# Minibinder mutations against a glycosyltransferase 2-like domain-containing protein

The target is the glycosyltransferase 2-like domain-containing protein of Candidatus Pelagibacter sp. RS39.

Target sequence: MYIVDNLSLIIPLYNEANRLNDSLKIIKKFLSKKKNSEVIFVNDGSNDQSDKIIKNFISKFKKKKLIKYVYYRKNIGKGFAIKKGVSKSKKKWILICDLDMSVKPDQVDIWEKKKFIIKNKVAYFASRKHFSSKIKTSNVRRFLGFFFNIVIYLLFDIKIKDTQCGFKLFNKNYAKSVFKKINSYRFSFDVELILLLNEKKIEIKELPTTWVHKNGSKLNIFYDMPLMFFDILKIKLKRDN

Starting binder sequence: MTEAEKLFFELTVQAVANLMEQGVKNLSRERTRELYDLMERVKNGELTREEIQKLHNEWAEKVKADQERRRRAAQ

Co-folded model of the target and the binder:
Amino acid sequence: MYIVDNLSLIIPLYNEANRLNDSLKIIKKFLSKKKNSEVIFVNDGSNDQSDKIIKNFISKFKKKKLIKYVYYRKNIGKGFAIKKGVSKSKKKWILICDLDMSVKPDQVDIWEKKKFIIKNKVAYFASRKHFSSKIKTSNVRRFLGFFFNIVIYLLFDIKIKDTQCGFKLFNKNYAKSVFKKINSYRFSFDVELILLLNEKKIEIKELPTTWVHKNGSKLNIFYDMPLMFFDILKIKLKRDN
Amino acid sequence: MTEAEKLFFELTVQAVANLMEQGVKNLSRERTRELYDLMERVKNGELTREEIQKLHNEWAEKVKADQERRRRAAQ
């Protein structure tokens, strides 16, 4: 019952001021139940009120030592924010969770109660495509995810059905070295992560999740899709040496 | 994005969808290098619309030929 009671919760964020207060209430409630855990917020160069909101939340939090905050001025990419958060983590288990709470942090407690988390040398990915998952999303989001999966299918032999869900659990024993090698920081981050885990012989298990779409997409399709495609091609060429 | 870059991206999306329907996956390093090199030439303004279409079609045919060789080797 203590497999995930020693947890570093890593929350990357960029320009999230409009939803931060609601998400912080959820995170505060989660931390009240986790005595031997920490939260690491990584602000990936926000230029809205996100920095001010997080600093105010921390100033009012009783157990400030449970919260670490990393902020840098340039938006680099979600993968860099996660890499930075992992480098600062001190706990046995490392949980990546998106700030928008599409998957809430207490999903890890559901997995523990169902005894899905058994081994230390396994990475556990929330999967919106698991048959037991409860998904609330629009048809447009499903269509966009399908296009990305087609590209991954063509370029790689990856058996993971949902590579992009942001809720992922790792053990410290392998995670620090894996994330240190990450160099792709945007949408190609998840593909590079999977390839690095496979290289280290870390099994990846997809687990069921409740996932709720949140409005306010950060993706600019006209500018980001070509860059994502180019980065994925670069990863393929680099990995196929 | 330039108009040449838009054309390349559109052709690639179409080719990826077609190749998936044919069961093609895990593209070889050589075919991946060729696609990447074509992309770089497009970005650098080195190719006309007609050249982009021609070279992209040639690339797609090579991918299909690779698939046929894989199928025969699996028999």
């Amino acid at each position: 019952m203590y497999i995930v009671d020693n947890l570093s919760l890593i929350i990357p964020l960029y320009n999230e001021a409009n939803r931060l207060n609601d998400s912080l209430k959820i995170i505060k409630k989660f931390l009240s139940k986790k005595k031997n855990s920490e939260v690491i917020f990584v602000n990936d160069g926000s230029n809205d009120q996100s920095d001010k909101i997080i600093k105010n939340f921390i100033s009012k939090f009783k157990k400030k030592k449970l919260i670490k905050y990393v902020y840098y001025r340039k938006n680099i990419g979600k993968g860099f924010a996660i890499k930075k958060g992992v480098s600062k983590s001190k706990k046995k288990w490392i949980l990546i969770c998106d700030l928008d709470m599409s998957v809430k942090p207490d999903q890890v407690d559901i997995w523990e109660k169902k005894k899905f988390i058994i081994k230390n040398k396994v990475a556990y990915f929330a999967s919106r495509k698991h048959f037991s998952s409860k998904i609330k999303t629009s048809n447009v989001r499903r269509f966009l995810g399908f296009f990305f999966n087609i590209v991954i299918y063509l370029l790689f032999d990856i058996k993971i059905k949902d590579t992009q869900c942001g809720f992922k659990l790792f053990n410290k024993n392998y995670a620090k070295s894996v994330f240190k090698k990450i160099n792709s920081y945007r949408f190609s981050f998840d593909v590079e992560l999977i390839l690095l885990l496979n290289e280290k012989k870390i099994e990846i298990k997809e687990l069921p999740t409740t996932w709720v779409h949140k409005n306010g997409s950060k993706l600019n399709i006209f500018y980001d899709m070509p860059l994502m495609f180019f980065d994925i091609l670069k990863i393929k060429l680099k990995r196929d040496n | 994005m330039t108009e040449a870059e838009k054309l390349f991206f559109e052709l690639t999306v179409q080719a990826v969808a077609n190749l998936m329907e044919q069961g093609v996956k895990n593209l070889s390093r050589e075919r991946t290098r060729e696609l990447y090199d074509l992309m770089e030439r497009v970005k650098n303004g080195e190719l006309t619309r007609e050249e982009i279409q021609k070279l992209h079609n040639e690339w797609a045919e090579k991918v299909k030929a690779d698939q046929e060789r894989r199928r025969r080797a699996a028999q």

All structures and outcomes here are computed predictions, not laboratory measurements.

## The binder loop and its flanking helices

Round 1 mutates binder Lys25 to Arg, Leu38 to Ile and Ile52 to Thr. Loop residue Lys25 touches target Tyr153 and forms a salt bridge with Asp157; the others, in helices 2 and 3, make no persistent contact. After these mutations, the binder shows a large predicted gain in affinity and becomes the current lead. Arg25 keeps the bridge and hydrogen-bonds to Tyr153, although it approaches the target's positive Lys159. Binder Met1 and Glu5 now reach target Tyr223, and binder Phe8 reaches Pro226, while binder Val16 and Met20 lose some packing. No single mutation can be credited.

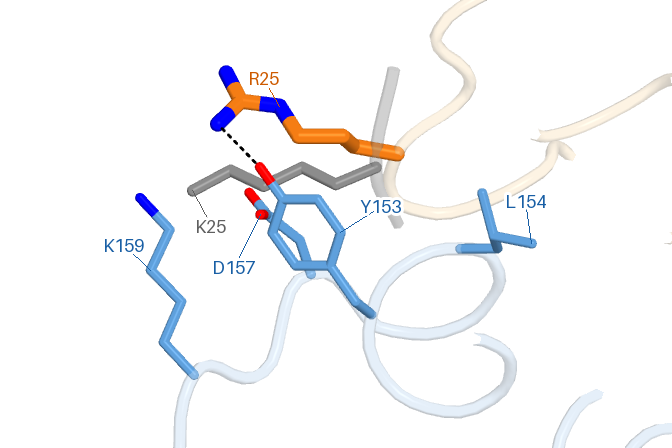
Lys25 to Arg near target Tyr153, Asp157 and Lys159, with the old side chain gray, the new one orange and target residues blue. These views use one predicted model apiece and draw its polar contacts as dashes; the text counts only contacts that most of the models share.

Round 2 mutates Phe9 to Lys, Arg25 to Glu and Arg29 to Glu. Phe9 in helix 1 covers target Ile221, Phe222, Met225 and Pro226, Arg25 pairs with Asp157, and Arg29 in helix 2 hydrogen-bonds to the Leu237 backbone. The variant is predicted to bind less tightly than the current lead. Lys9 retains only Phe222 and Pro226, Glu25 loses the salt bridge, and Glu29 sits near target Asp240. Acidic side chains probably suit these aspartate-bearing loops poorly.

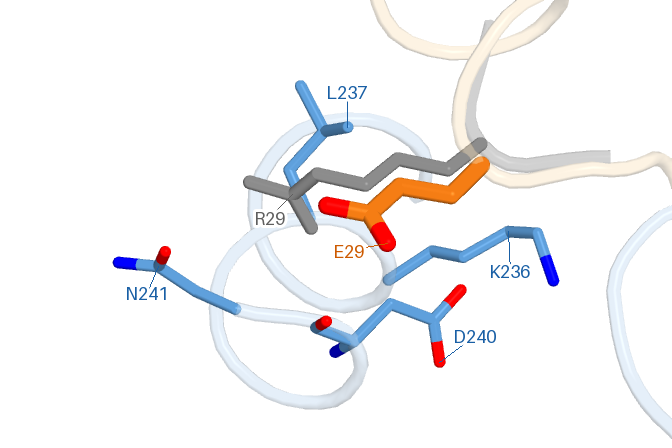
Arg29 to Glu near target Leu237 and Asp240.

Round 3 mutates Val13 to Pro, Gln14 to Lys and Leu19 to Met, all in helix 1. Val13 grazes target Met225, Gln14 has no lasting partner, and Leu19 rests on target Leu154. With these mutations, predicted recognition of the target improves, and the variant becomes the current lead. Pro13 and Lys14 make no persistent contact, but Met19 spans target Leu154, Leu155 and Phe229, and binder Asn26 adds a backbone hydrogen bond to Tyr153. Flexible methionine may help by joining hydrophobic patches on two target helices.

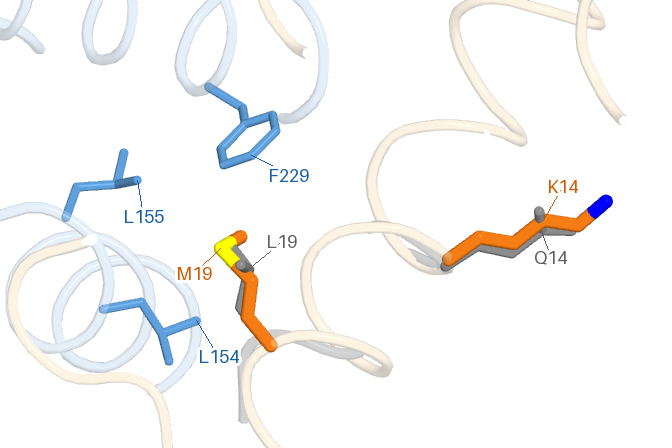
Leu19 to Met and Gln14 to Lys, with target Leu154, Leu155 and Phe229.

Round 4 mutates Val16 to Ile, Arg29 to Gln and Glu40 to Leu. Val16 touches target Phe147 and Phe229, Arg29 holds Leu237, and Glu40 lies against Phe230. The complex is predicted to form far less readily, so the lead stands. Ile16 and Leu40 keep those partners, but Gln29 bonds to the target's Lys236 backbone instead, and binder Arg25 loses its salt bridge. These polar changes are the likelier cause.

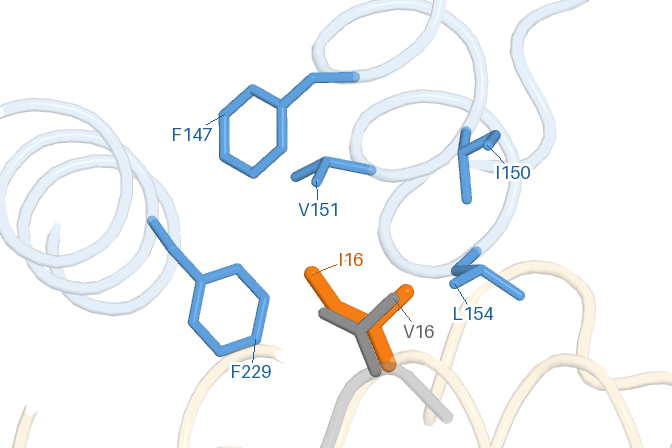
Val16 to Ile near target Phe147 and Phe229.

## The target helix from Pro226 to Leu237

Round 5 mutates Phe9 to Met, Val24 to Tyr and Thr32 to Gln. Phe9 touches target Pro226, Val24 brushes Tyr153 and Leu154, and Thr32 sits among Leu233, Lys236 and Leu237. The variant shows greatly reduced predicted binding and is dropped. It cannot be placed reliably on the target, so crowding by the larger residues at 24 and 32 is only a conjecture.

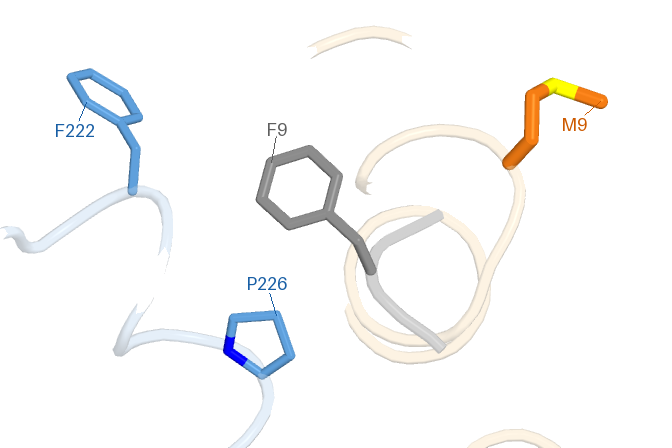
Phe9 to Met, laid onto the lead's pose, near target Phe222 and Pro226.

Round 6 mutates Arg29 to Asp, Tyr36 to Arg and Glu40 to Arg along helix 2. Tyr36 covers target Phe230, Leu233, Lys234 and Leu237, flanked by Arg29 on Leu237 and Glu40 on Phe230. After these mutations, the binder shows a large predicted loss in affinity. No dependable arrangement emerges. Arginine may be a poor substitute for a ring on this largely hydrophobic surface, and Asp29 may repel target Asp240.

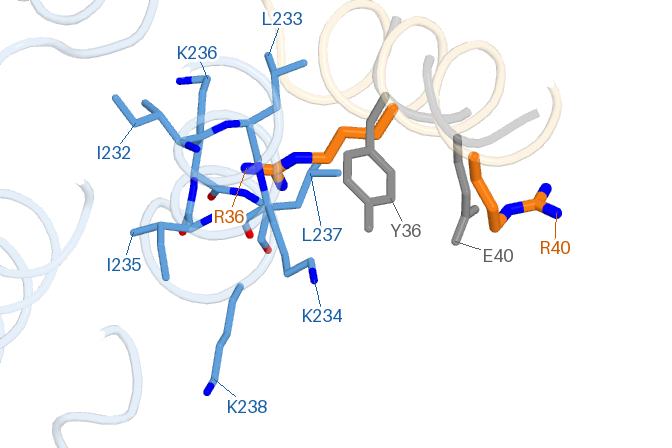
Tyr36 to Arg and Glu40 to Arg, laid onto the lead's pose, near target Leu233, Lys234 and Leu237.

## Around target Asp157 and Lys236

Round 7 mutates Met20 to Leu, Arg25 to Lys and Val42 to Ala. Met20 touches target Ile150 and Leu154; Arg25 engages Tyr153, Asp157 and the Phe156 backbone; Val42 has no regular partner. The variant is predicted to bind about as tightly as the current lead, which is retained. Leu20 preserves the packing, and Lys25 keeps the salt bridge without the backbone bond, suggesting that positive charge matters more here than arginine itself.

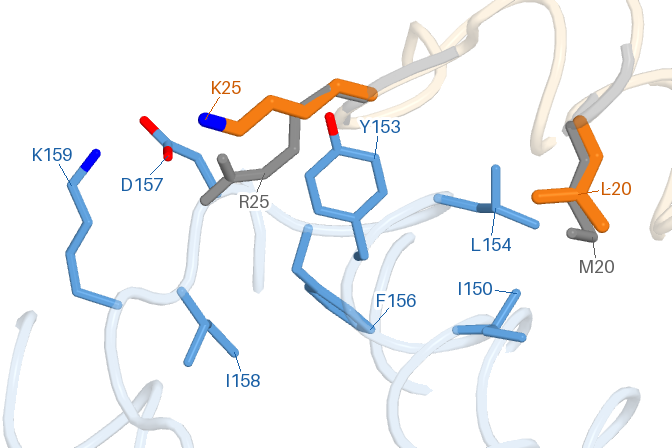
Arg25 to Lys and Met20 to Leu near target Ile150, Leu154 and Asp157.

Round 8 mutates Ala15 to Arg, Leu27 to Val and Arg29 to Gly. Ala15 meets target Phe229, Leu27 touches Leu155 while its backbone bonds to Leu154 and Lys236, and Arg29 holds Leu237. With these mutations, predicted recognition deteriorates sharply. The binding geometry is uncertain, but a long charged residue may fit badly against Phe229, and glycine cannot supply the side-chain hydrogen bond of Arg29.

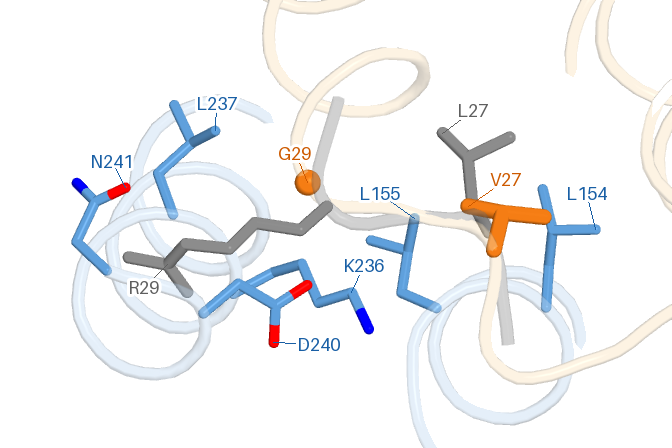
Leu27 to Val and Arg29 to Gly near target Leu155, Lys236 and Leu237.

Round 9 mutates Phe8 to Leu, Asn26 to Asp and Leu27 to Ala. Phe8 covers target Pro226, Leu227 and Phe230; Asn26 bonds to Lys236 and the Tyr153 and Leu154 backbones; Leu27 touches Leu155. The complex is predicted to form less readily. Ala27 keeps the same partners, but Leu8 loses Leu227, and Asp26 loses the Tyr153 bond while forming a salt bridge with Lys236. That charge pair apparently fails to offset the losses.

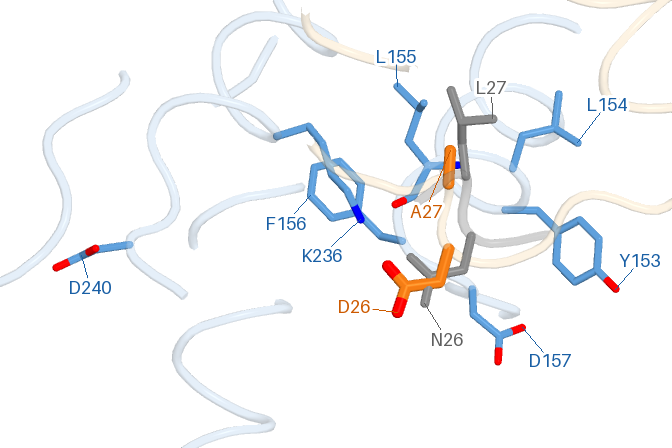
Asn26 to Asp and Leu27 to Ala near target Tyr153, Leu154, Leu155 and Lys236.

Round 10 mutates Phe8 to Arg, Arg25 to Phe and Asn26 to Thr. Phe8 occupies the patch around target Pro226, while Arg25 and Asn26 grip the stretch from Tyr153 to Asp157. The variant shows much weaker predicted binding. It has no trustworthy placement, plausibly because it adds charge to a hydrophobic site while removing the charge facing Asp157.

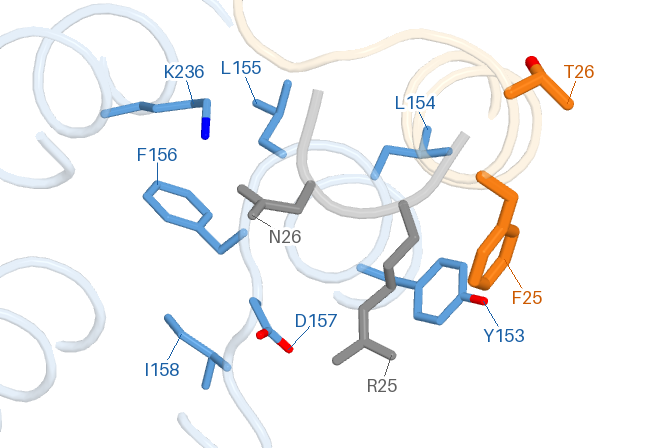
Arg25 to Phe and Asn26 to Thr, laid onto the lead's pose, near target Tyr153, Asp157 and Lys236.

Round 11 mutates Asn26 to Gln, Leu35 to His and Tyr36 to Met. Asn26 links target Tyr153, Leu154 and Lys236, Leu35 touches Phe229 and Leu233, and Tyr36 lies along the same target helix. After these mutations, predicted affinity falls far below that of the current lead. Met36 keeps the tyrosine's partners, but Gln26 loses the Tyr153 and Lys236 bonds, and His35 loses Leu233. The longer amide and the polar ring may both fit poorly.

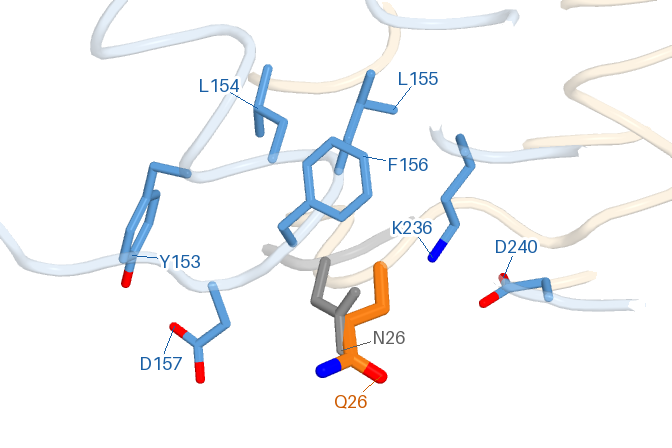
Asn26 to Gln near target Tyr153, Leu154 and Lys236.

Round 12 mutates Met20 to Ile, Arg29 to Gln and Arg33 to His. Met20 touches target Ile150 and Leu154, and both arginines touch Leu237. The variant is predicted to bind far less tightly than the current lead. Ile20 and His33 preserve their contacts, but Gln29 shifts to target Lys236 and Asn241, and binder Asn26 loses its Tyr153 bond. As in round 4, glutamine may fail to replace arginine's hold on the end of the target helix.

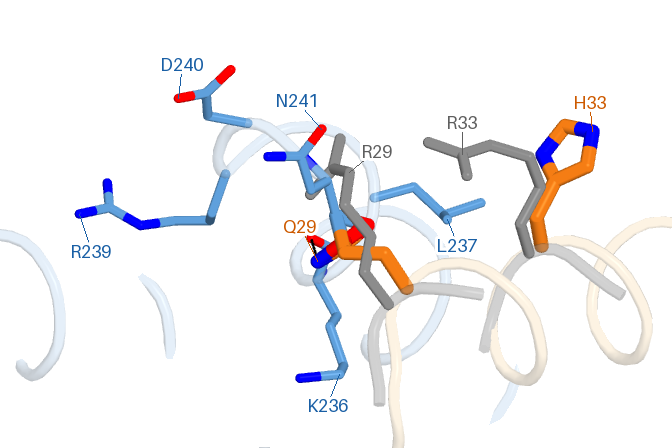
Arg29 to Gln and Arg33 to His near target Lys236, Leu237 and Asn241.

## Target Phe229, Phe230 and the Tyr153 edge

Round 13 mutates Thr12 to Phe, Met19 to Ile and Val24 to Asn. Thr12 touches target Pro226 and Phe229, Met19 spans Leu154, Leu155 and Phe229, and Val24 skims Tyr153 and Leu154. With these mutations, predicted recognition deteriorates greatly. Phe12 adds target Phe147 and Met225, yet Ile19 loses Leu154, and binder Ala15, Met20 and Asn26 also shed contacts. The bulky ring may gain partners at its neighbors' expense.

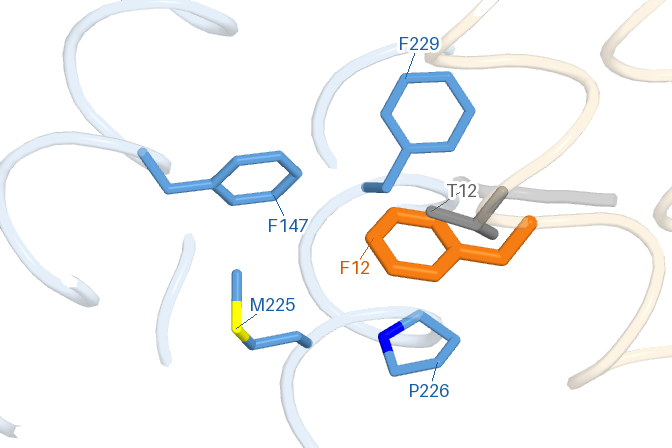
Thr12 to Phe among target Phe147, Met225, Pro226 and Phe229.

Round 14 mutates Phe8 to Asn, Met19 to Trp and Tyr36 to Asp. Both original aromatics touch target Phe230, and Met19 reaches from Leu154 to Phe229. The complex is predicted to form far less readily. Its geometry is unresolved; small polar residues probably cover the hydrophobic helix poorly, and tryptophan may be too large for position 19.

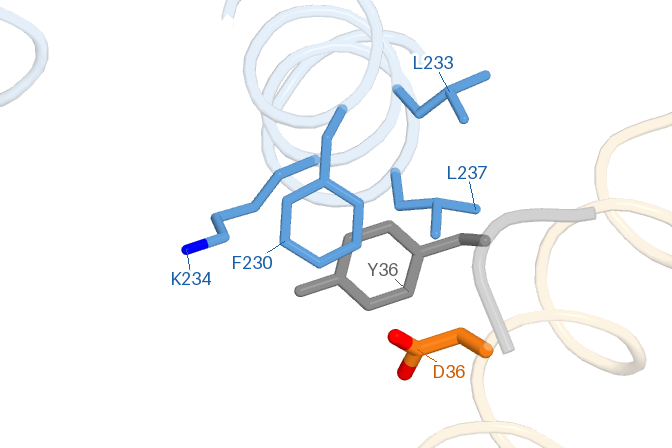
Tyr36 to Asp, laid onto the lead's pose, near target Phe230, Leu233, Lys234 and Leu237.

Round 15 mutates Ala15 to Pro, Arg25 to Asn and Arg29 to Ala. The original residues engage target Phe229, Asp157 and Leu237, respectively. The variant shows greatly reduced predicted binding. Pro15 leaves Phe229, Asn25 keeps only Tyr153, and Ala29 merely grazes Leu237 and Asp240. Losing both arginine anchors is a plausible cause, and proline may also distort helix 1 at this position.

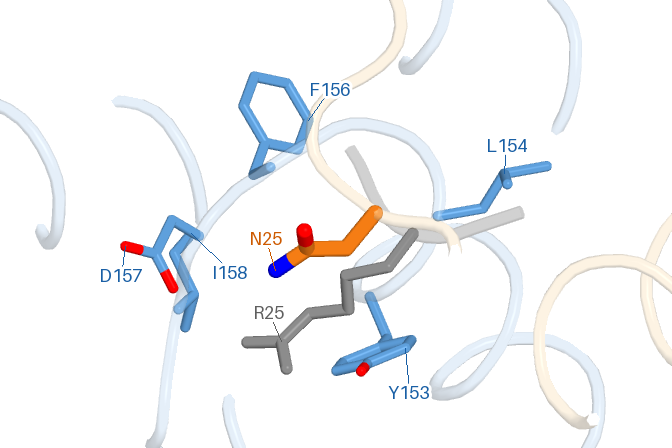
Arg25 to Asn near target Tyr153, Phe156 and Asp157.

Round 16 mutates Arg25 to Ile, Glu40 to Ala and Lys43 to Arg. Arg25 pairs with target Asp157, while Glu40 and Lys43 lean on Phe230. After these mutations, the binder shows a large predicted drop in affinity. New contacts cannot be assigned reliably, but isoleucine cannot form a salt bridge, which probably contributes.

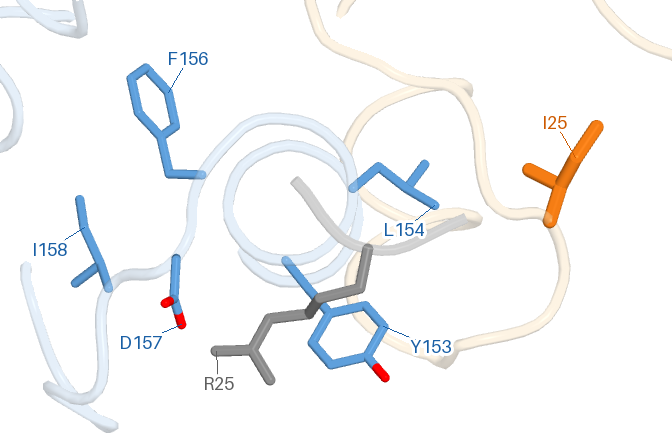
Arg25 to Ile, laid onto the lead's pose, near target Tyr153 and Asp157.

Round 17 mutates Thr12 to Ile, Val24 to Ala and Glu40 to Asp. Thr12 meets target Pro226 and Phe229, Val24 brushes Tyr153 and Leu154, and Glu40 touches Phe230. The variant is predicted to bind less tightly than the current lead. All three replacements keep their partners, while binder Phe8, Ala15 and Met19 lose some packing. The contacts offer no clear explanation.

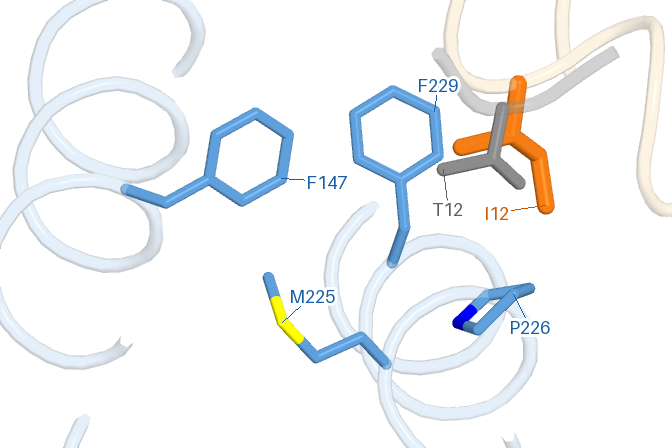
Thr12 to Ile near target Pro226 and Phe229.

Round 18 mutates Val16 to Ile, Arg25 to Lys and Arg49 to Lys. Val16 touches target Phe147 and Phe229, Arg25 pairs with Asp157, and Arg49 in helix 3 has no lasting contact. With these mutations, predicted recognition continues essentially unaltered, and the lead is kept. Ile16 retains both rings and Lys25 the salt bridge. Binder Ala15 loses Phe229 and Met19 loses Leu155, so those contacts appear dispensable here.

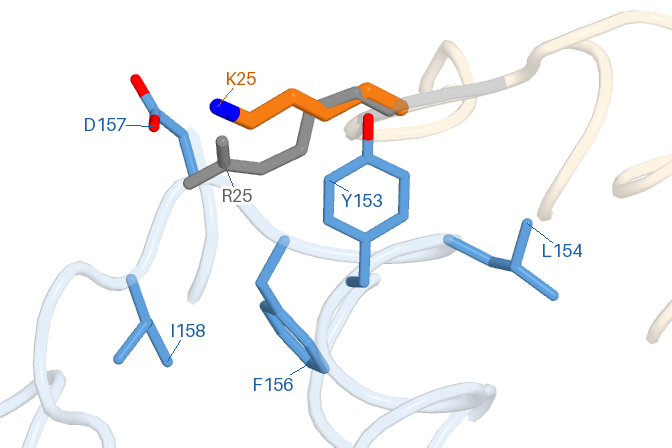
Arg25 to Lys near target Tyr153 and Asp157.

## The whole interface

The best design comes from round 3 and is predicted to bind far better than the start. It carries Val13 to Pro, Gln14 to Lys, Leu19 to Met, Lys25 to Arg, Leu38 to Ile and Ile52 to Thr.

Final binder sequence: MTEAEKLFFELTPKAVANMMEQGVRNLSRERTRELYDIMERVKNGELTREETQKLHNEWAEKVKADQERRRRAAQ

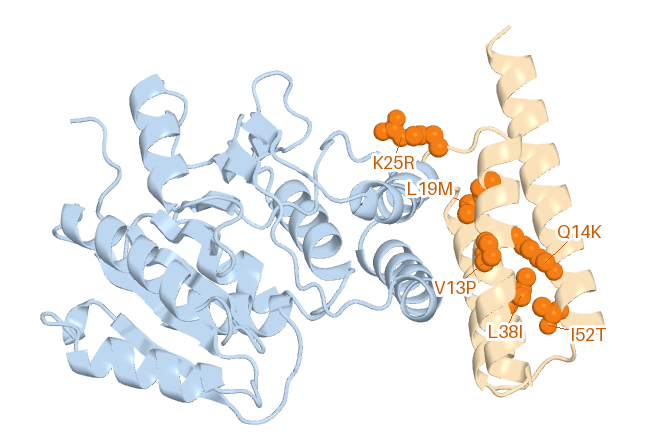
The final complex, with the target pale blue, the binder pale orange and side chains that differ from the start as orange spheres.

Because every round combines mutations, preferences at single positions remain inferences. The predictions favor a largely hydrophobic binder face: aromatics at 8 and 36 around target Phe230, leucine at 35, methionine at 19, and small residues at 12 and 15. Position 16 accepts Val or Ile, and position 20 Met or Leu.

They also favor three polar anchors on the binder: Arg or Lys at 25 opposite target Asp157, the Asn26 and Leu27 segment bonded to the target's backbone and Lys236, and Arg29 at target Leu237. They disfavor acidic or neutral residues at 25 and 29, replacement of Asn26, charged or small polar residues in place of the aromatics, and bulky rings at 12 or 19.